# Reading a minibinder's interface with a Campylobacter YopX domain

The target is a YopX protein domain-containing protein from Campylobacter.

Target sequence: MKLSDFDFRVWDGKKYINNIKGGVYIHKINDHIKCLNRNQDCYDYEFELDDLDNSNLEIELFTGLYDKNGKKIYEGDIVSYITFQGTTLFYFVTINKDINIFEIFRIANLEKFELYNRTENDRFSLYLFSKINDMKDIEVIGNIHNKAELLEVKEQK

Starting binder: GKTEEEKEVDEFEKEAAKPVKIAIDMLALTSDLEIKELLHDLVLTSFNIVMKIVAELERRAERRRRQ

Predicted starting complex, target first:
Amino acid sequence: MKLSDFDFRVWDGKKYINNIKGGVYIHKINDHIKCLNRNQDCYDYEFELDDLDNSNLEIELFTGLYDKNGKKIYEGDIVSYITFQGTTLFYFVTINKDINIFEIFRIANLEKFELYNRTENDRFSLYLFSKINDMKDIEVIGNIHNKAELLEVKEQK
Amino acid sequence: GKTEEEKEVDEFEKEAAKPVKIAIDMLALTSDLEIKELLHDLVLTSFNIVMKIVAELERRAERRRRQ
């Protein structure tokens, strides 16, 4: 994978921090990984990195795919899918860590975040799903950490 | 630009994906676990066959472009 094809977002247990002032730096020292932030209190000609609280950081990888609106699809996203007959279903995008592939799982209950059959048949590789479905039928509507946005959209309808 | 043969391969892939999408949708409507497993196998098998056909058609279109 070329670096230009790589992307990610970081969840700190409370919010996504990719857009914080000073940025997020992933620093690898030996076998230890840290997230750092550029110090905002030093002089303009200085470059200092401060430790972020790393105790609850989660990285969510870009899948390489975009939804119908050109929005990047990340690990942890919840997407809507439109069937051939026009019915809307909901899927959860994740990674299968045993075989290092992106997968998509159908959501049985969006409010409770219940997947259909965690070990079975309403899951597909994201590759298969993306090749078979026109991306105009796919829209990112939220993610595992921002479920409140999903509830707000539902109440407006 | 794409040749006429390359456009025909693209159209084949688009049309051939429709039965697989229908199988995905049928699986979503089915509650019986044994039938869902068979439909899942149908999705995977049909997808693999479609992708093999597309790859062969792409290879043939490329050879003809070189001739």

All structures and changes in binding described here come from computation, not experiment.

## The hydrophobic center

Q: What happens when the binder takes V to F at position 43 and F to Y at position 47?

A: It is predicted to bind far more weakly than the start. On binder helix 2, V43 rests against target F124 and L128, and F47 against target Y127, L128, K131 and I132. The variant cannot be placed reliably, so crowding is only a possible explanation.

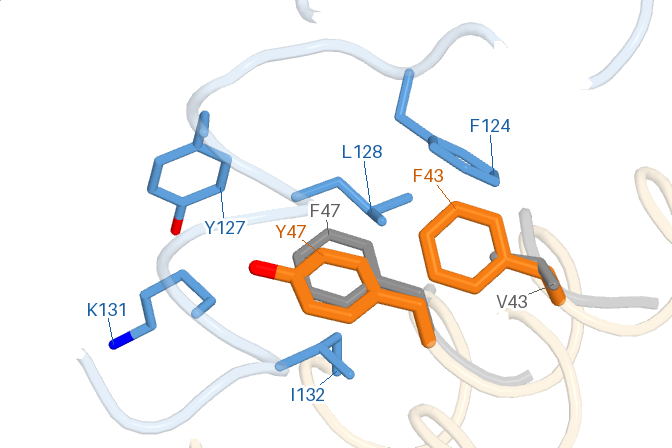
Positions 43 (V to F) and 47 (F to Y), overlaid on the earlier pose near target F124, L128 and I132, with old side chains gray, new ones orange and target residues blue. In every panel, a dashed line is a polar contact in that particular model; some don't hold up in repeat predictions, and the text doesn't count them.

Q: What about I to F at position 24, on helix 1?

A: Computed binding goes up, making this the best design so far. Isoleucine touches target F124 and I132, while phenylalanine also reaches Y81, Y91, I104 and F129. The ring probably fills this aromatic pocket more completely.

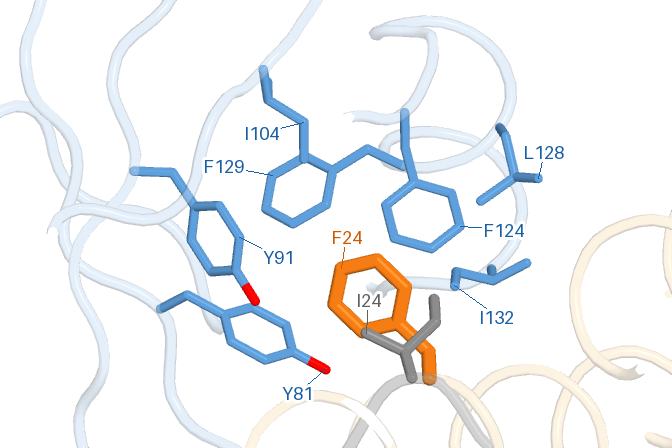
I to F at position 24, among target Y81, Y91, I104, F124, F129 and I132.

## The polar contacts and their neighbors

Q: How does A to E at position 17 fare with D to N at position 25?

A: Computed binding drops sharply. Binder A17 only grazes target K131 and I132, but D25 hydrogen bonds to target Y81 and the F84 backbone. Asparagine may upset those bonds, though the complex is too uncertain to tell, and glutamate could also contribute.

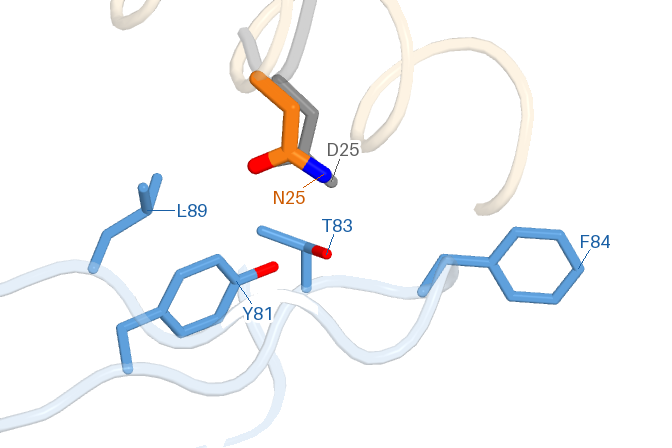
D to N at position 25, beside target Y81, T83 and F84.

Q: And K to L at position 21 with I to L at position 22?

A: This variant is predicted to bind more weakly. Binder position 21 trades hydrogen bonds to target Y81 and N133 for packing against I132 and N133, while position 22 leaves target F84. Either loss could matter.

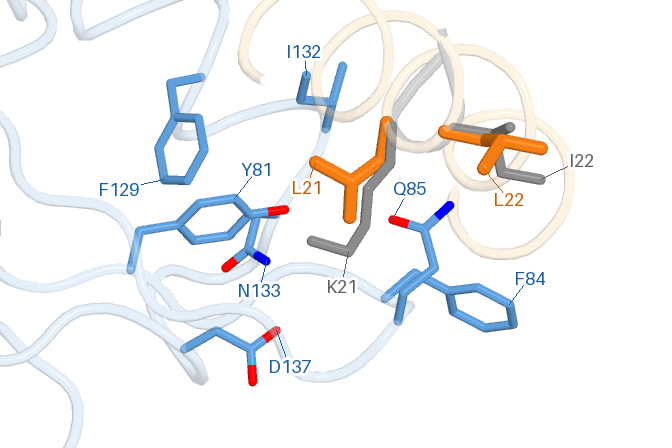
Positions 21 (K to L) and 22 (I to L), near target Y81, F84 and N133.

Q: What follows from L to E at position 29 and I to L at position 35?

A: Computed binding is about the same. Binder E29 adds a hydrogen bond to target T87 with no evident payoff, and neither residue at 35 makes lasting contact. The pair is not kept.

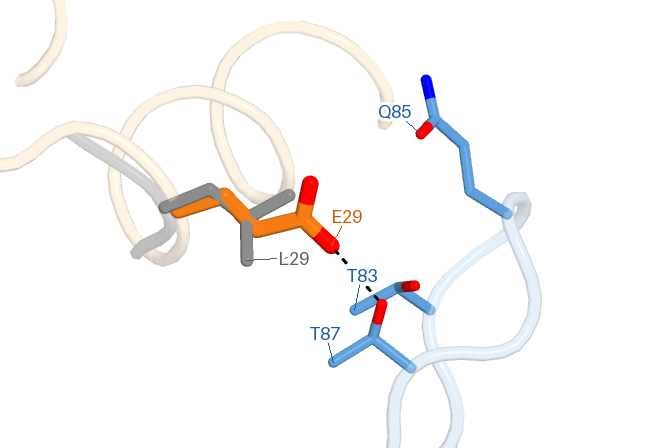
L to E at position 29, near target T83, Q85 and T87.

Q: What of E to W at position 13 with H to K at position 40?

A: Predicted binding holds roughly level, so the best design so far stands. Binder W13 replaces a salt bridge to target K131 with packing and a bond to its backbone. Binder K40 keeps histidine's hydrogen bond to the target E120 backbone and adds one to that of R123. Gains and losses may cancel.

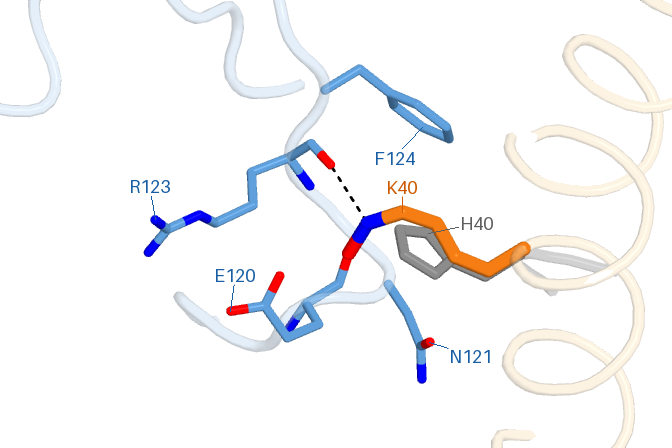
H to K at position 40, beside target E120, N121, R123 and F124.

Q: What does D to A at position 25 do alone?

A: Computed binding goes far down, leaving no dependable bound structure. Alanine's methyl group cannot make aspartate's hydrogen bonds to target Y81 and F84, which suggests they anchor helix 1.

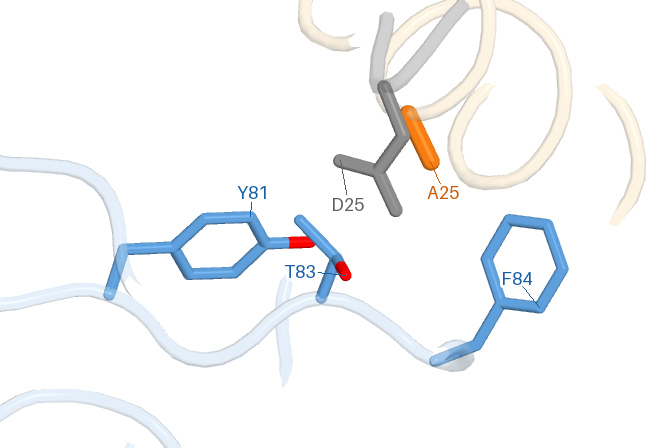
D to A at position 25, with target Y81, T83 and F84.

## Around target F124 and Y81

Q: How does V to R at position 43 fare?

A: It is predicted to bind much more weakly, and its placement is uncertain. Valine sits against target F124 and L128, an oily patch that probably cannot accommodate a long, charged side chain.

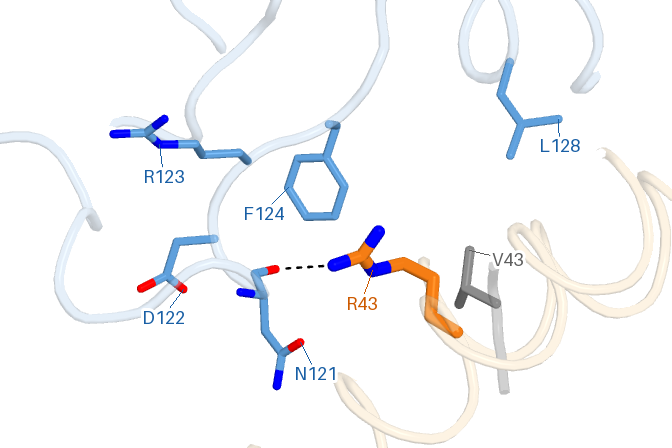
V to R at position 43, near target D122, F124 and L128.

Q: What if H to K at position 40 accompanies F to Y at position 47?

A: Computed binding goes down. Binder K40 again reaches the target R123 backbone, but Y47 loses target Y127, and binder V43 and L44 also give up some packing. The added hydroxyl may unsettle helix 2, although it is not tested alone.

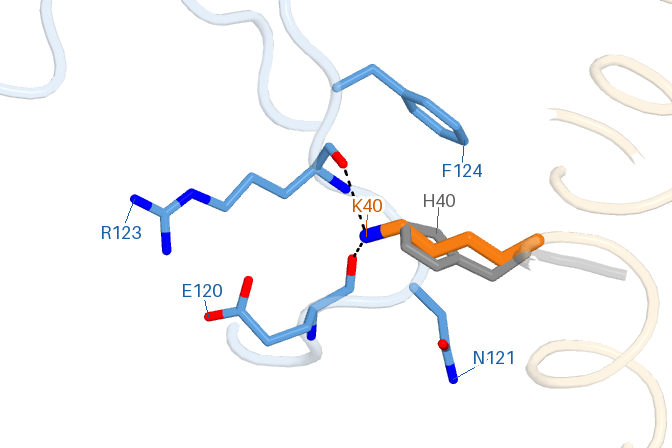
H to K at position 40, facing target E120, N121, R123 and F124.

Q: What about I to L at position 22 with F to L at position 24?

A: The pair is predicted to bind more weakly. Binder L22 still touches target F84, but L24 falls short of target Y81, Y91 and I104. An underfilled pocket is the likely cause.

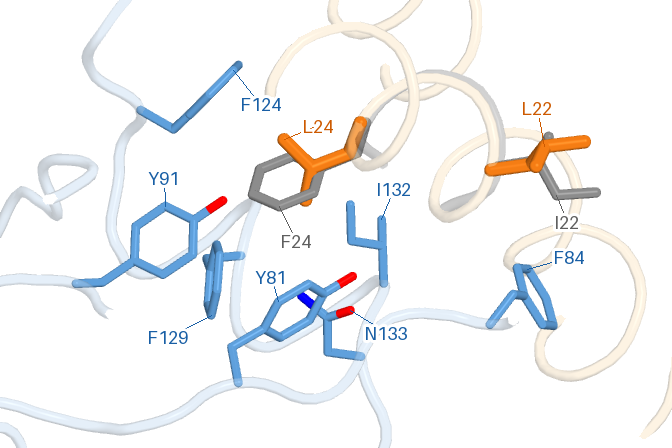
Positions 24 (F to L) and 22 (I to L), with target Y81, F84, Y91 and F124.

Q: And D to Y at position 25?

A: Computed binding falls steeply, and no trustworthy complex emerges. With alanine faring similarly, the site at target Y81 and F84 seems to need aspartate's compact hydrogen bond acceptor.

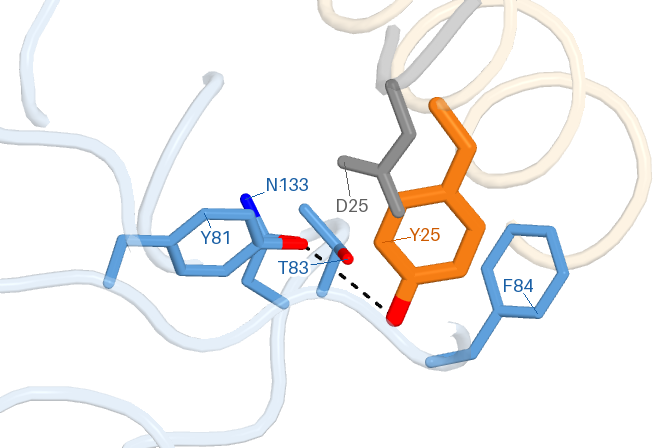
D to Y at position 25, near target Y81, T83 and F84.

Q: What comes of A to L at position 17 with H to K at position 40?

A: This variant is predicted to bind more tightly, and both substitutions carry forward. Binder L17 settles against target K131, which alanine only skims, and K40 adds its bond to the target R123 backbone. Earlier K40 pairings bring no gain, hinting that leucine matters, but neither substitution is isolated.

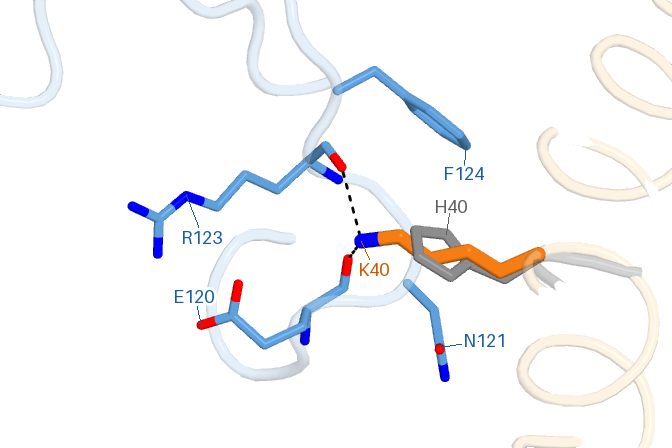
H to K at position 40, alongside target E120, N121, R123 and F124.

Q: How do F to Y at position 24 and M to Q at position 51 affect that design?

A: Computed binding goes down. Binder Y24 loses target Y81, I104 and L128, while Q51 exchanges packing against target K131 for a hydrogen bond to Y127. Added polarity may be unwelcome at either site.

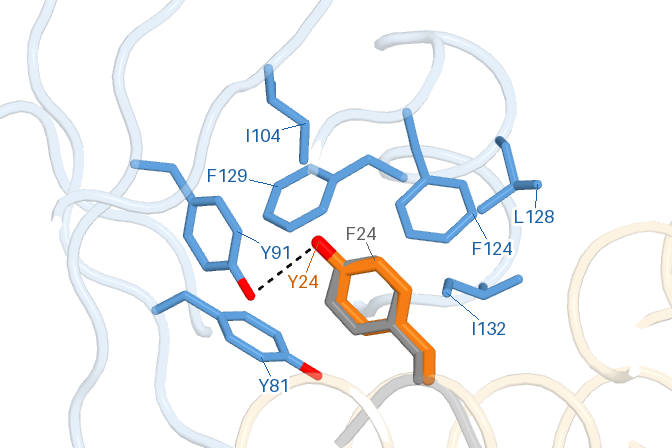
F to Y at position 24, among target Y81, Y91, I104 and F129.

## The target's N121 loop

Q: What does L to N at position 27 do?

A: The variant is predicted to bind far more weakly, with no reliable placement. Leucine leans on target F124, and the small, polar asparagine may cover that ring poorly.

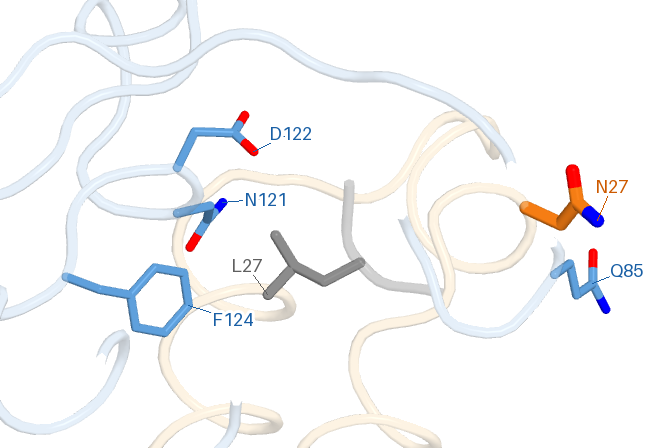
L to N at position 27, overlaid on the earlier pose near target N121, D122 and F124.

Q: What about L to H at position 27 with E to K at position 37?

A: Computed binding goes up, and this becomes the best design so far. Binder H27 stays against target F124 and adds hydrogen bonds to the side chain and backbone of N121, so a polar ring seems to suit this boundary. Position 37 only brushes target N121 either way, though its charge reversal could contribute.

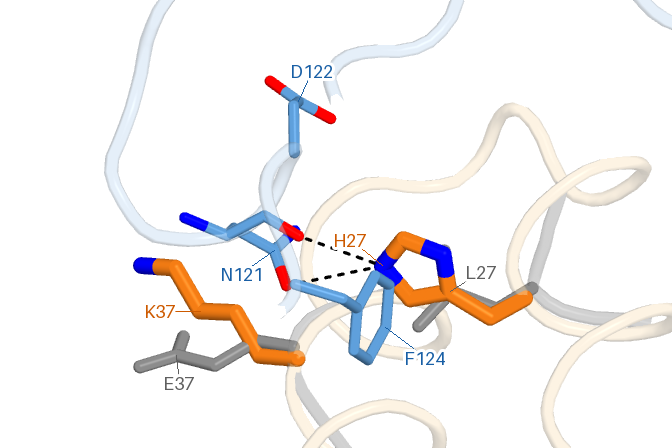
Positions 27 (L to H) and 37 (E to K), near target N121, D122 and F124.

## Target K131 and the rim

Q: What happens with E to Y at position 13 and A to S at position 28?

A: Computed binding goes down a long way. Binder Y13 loses the salt bridge to target K131, and binder M51 slips off that lysine too. Binder S28 keeps its backbone bond to target R106 and adds a hydrogen bond to Y91.

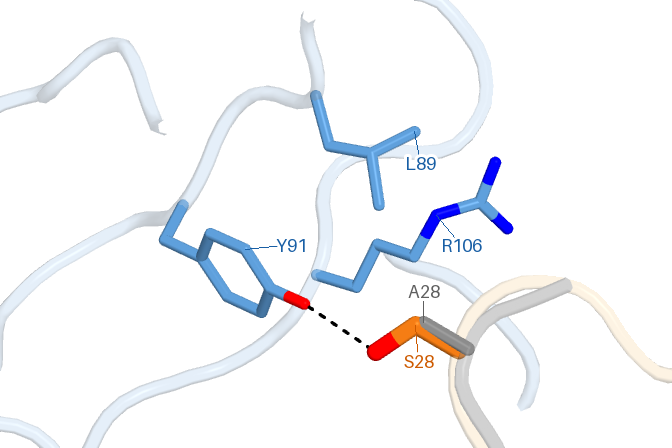
A to S at position 28, with target L89, Y91 and R106.

Q: And E to Y at position 13 alone?

A: It is predicted to bind more weakly, probably because the same target K131 contacts vanish without the replacements tryptophan provides. The previous variant's larger drop implicates serine too, for reasons the contacts do not reveal.

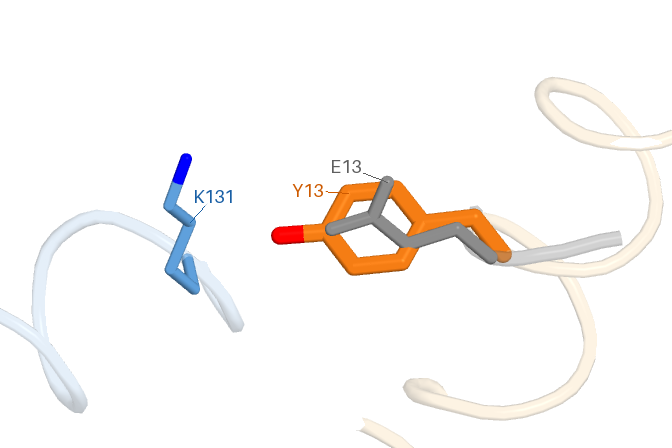
E to Y at position 13, beside target K131.

Q: What does K to R at position 37 do?

A: Computed binding is essentially unchanged, and lysine stays. Both side chains are positive, and each scarcely reaches target N121.

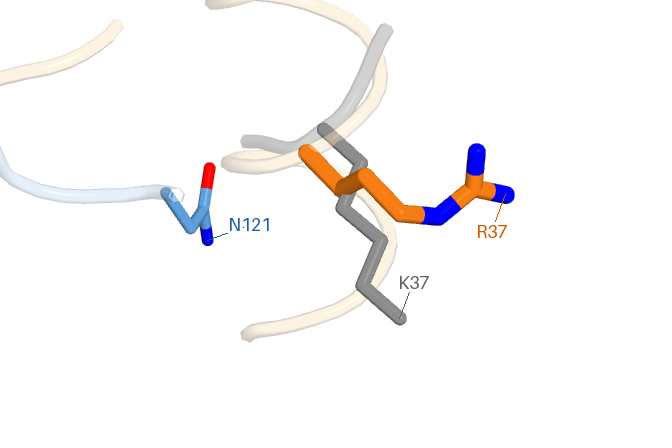
K to R at position 37, near target N121.

Q: How does K to R at position 21 fare with F to L at position 47?

A: It is predicted to bind far more weakly. Binder R21 retains lysine's hydrogen bonds and gains a bond to the target I82 backbone and a salt bridge to D137. Binder L47, however, keeps only target L128, losing Y127, K131 and I132. That lost packing plausibly outweighs the polar gains.

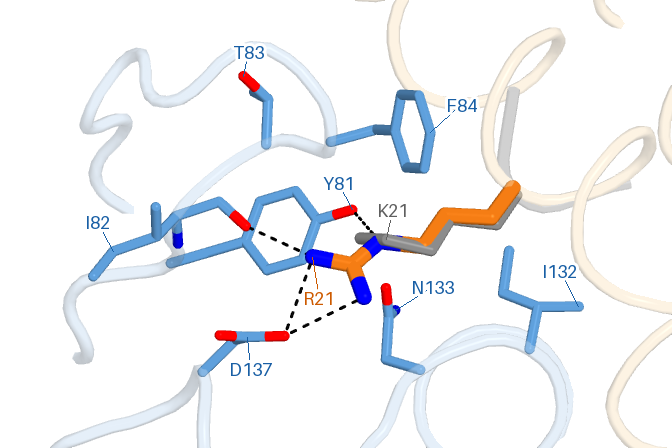
K to R at position 21, with target Y81, I82, N133 and D137.

## What this target wants

The best design overall combines A to L at position 17, I to F at position 24, L to H at position 27, E to K at position 37 and H to K at position 40. It is predicted to bind far more tightly than the start, with a confidently modelled interface.

Final binder: GKTEEEKEVDEFEKEALKPVKIAFDMHALTSDLEIKKLLKDLVLTSFNIVMKIVAELERRAERRRRQ

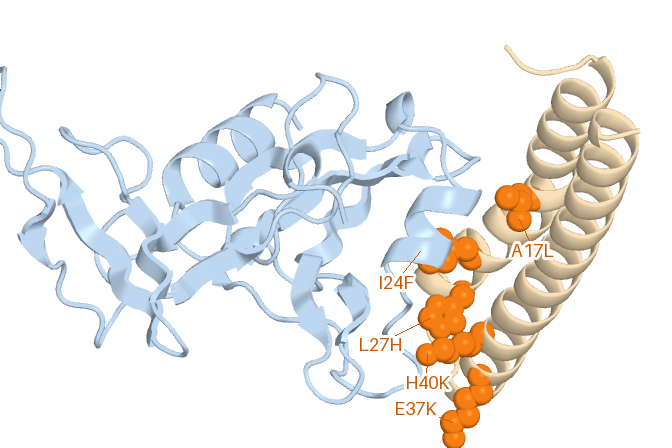
The final complex, with the target pale blue, the binder pale orange and side chains that differ from the start as orange spheres.

The predictions favor a hydrophobic center on the binder: F24 in the aromatic pocket, a small V43 against target F124 and L128, and F47 across the target helix bearing K131 and I132. Around it, they favor D25 and K21 hydrogen bonding to target Y81, E13 paired with target K131, and a residue at 27 that covers target F124, with histidine also reaching N121. Binder L17 and K40 are favored as a pair, while position 37 accepts lysine or arginine.

They argue against replacing D25, or placing arginine at 43, asparagine at 27 or tyrosine at 13. Paired substitutions also caution against serine at 28 and leucine or tyrosine at 24 and 47. In these models, extra polar contacts seldom make up for lost packing at the center.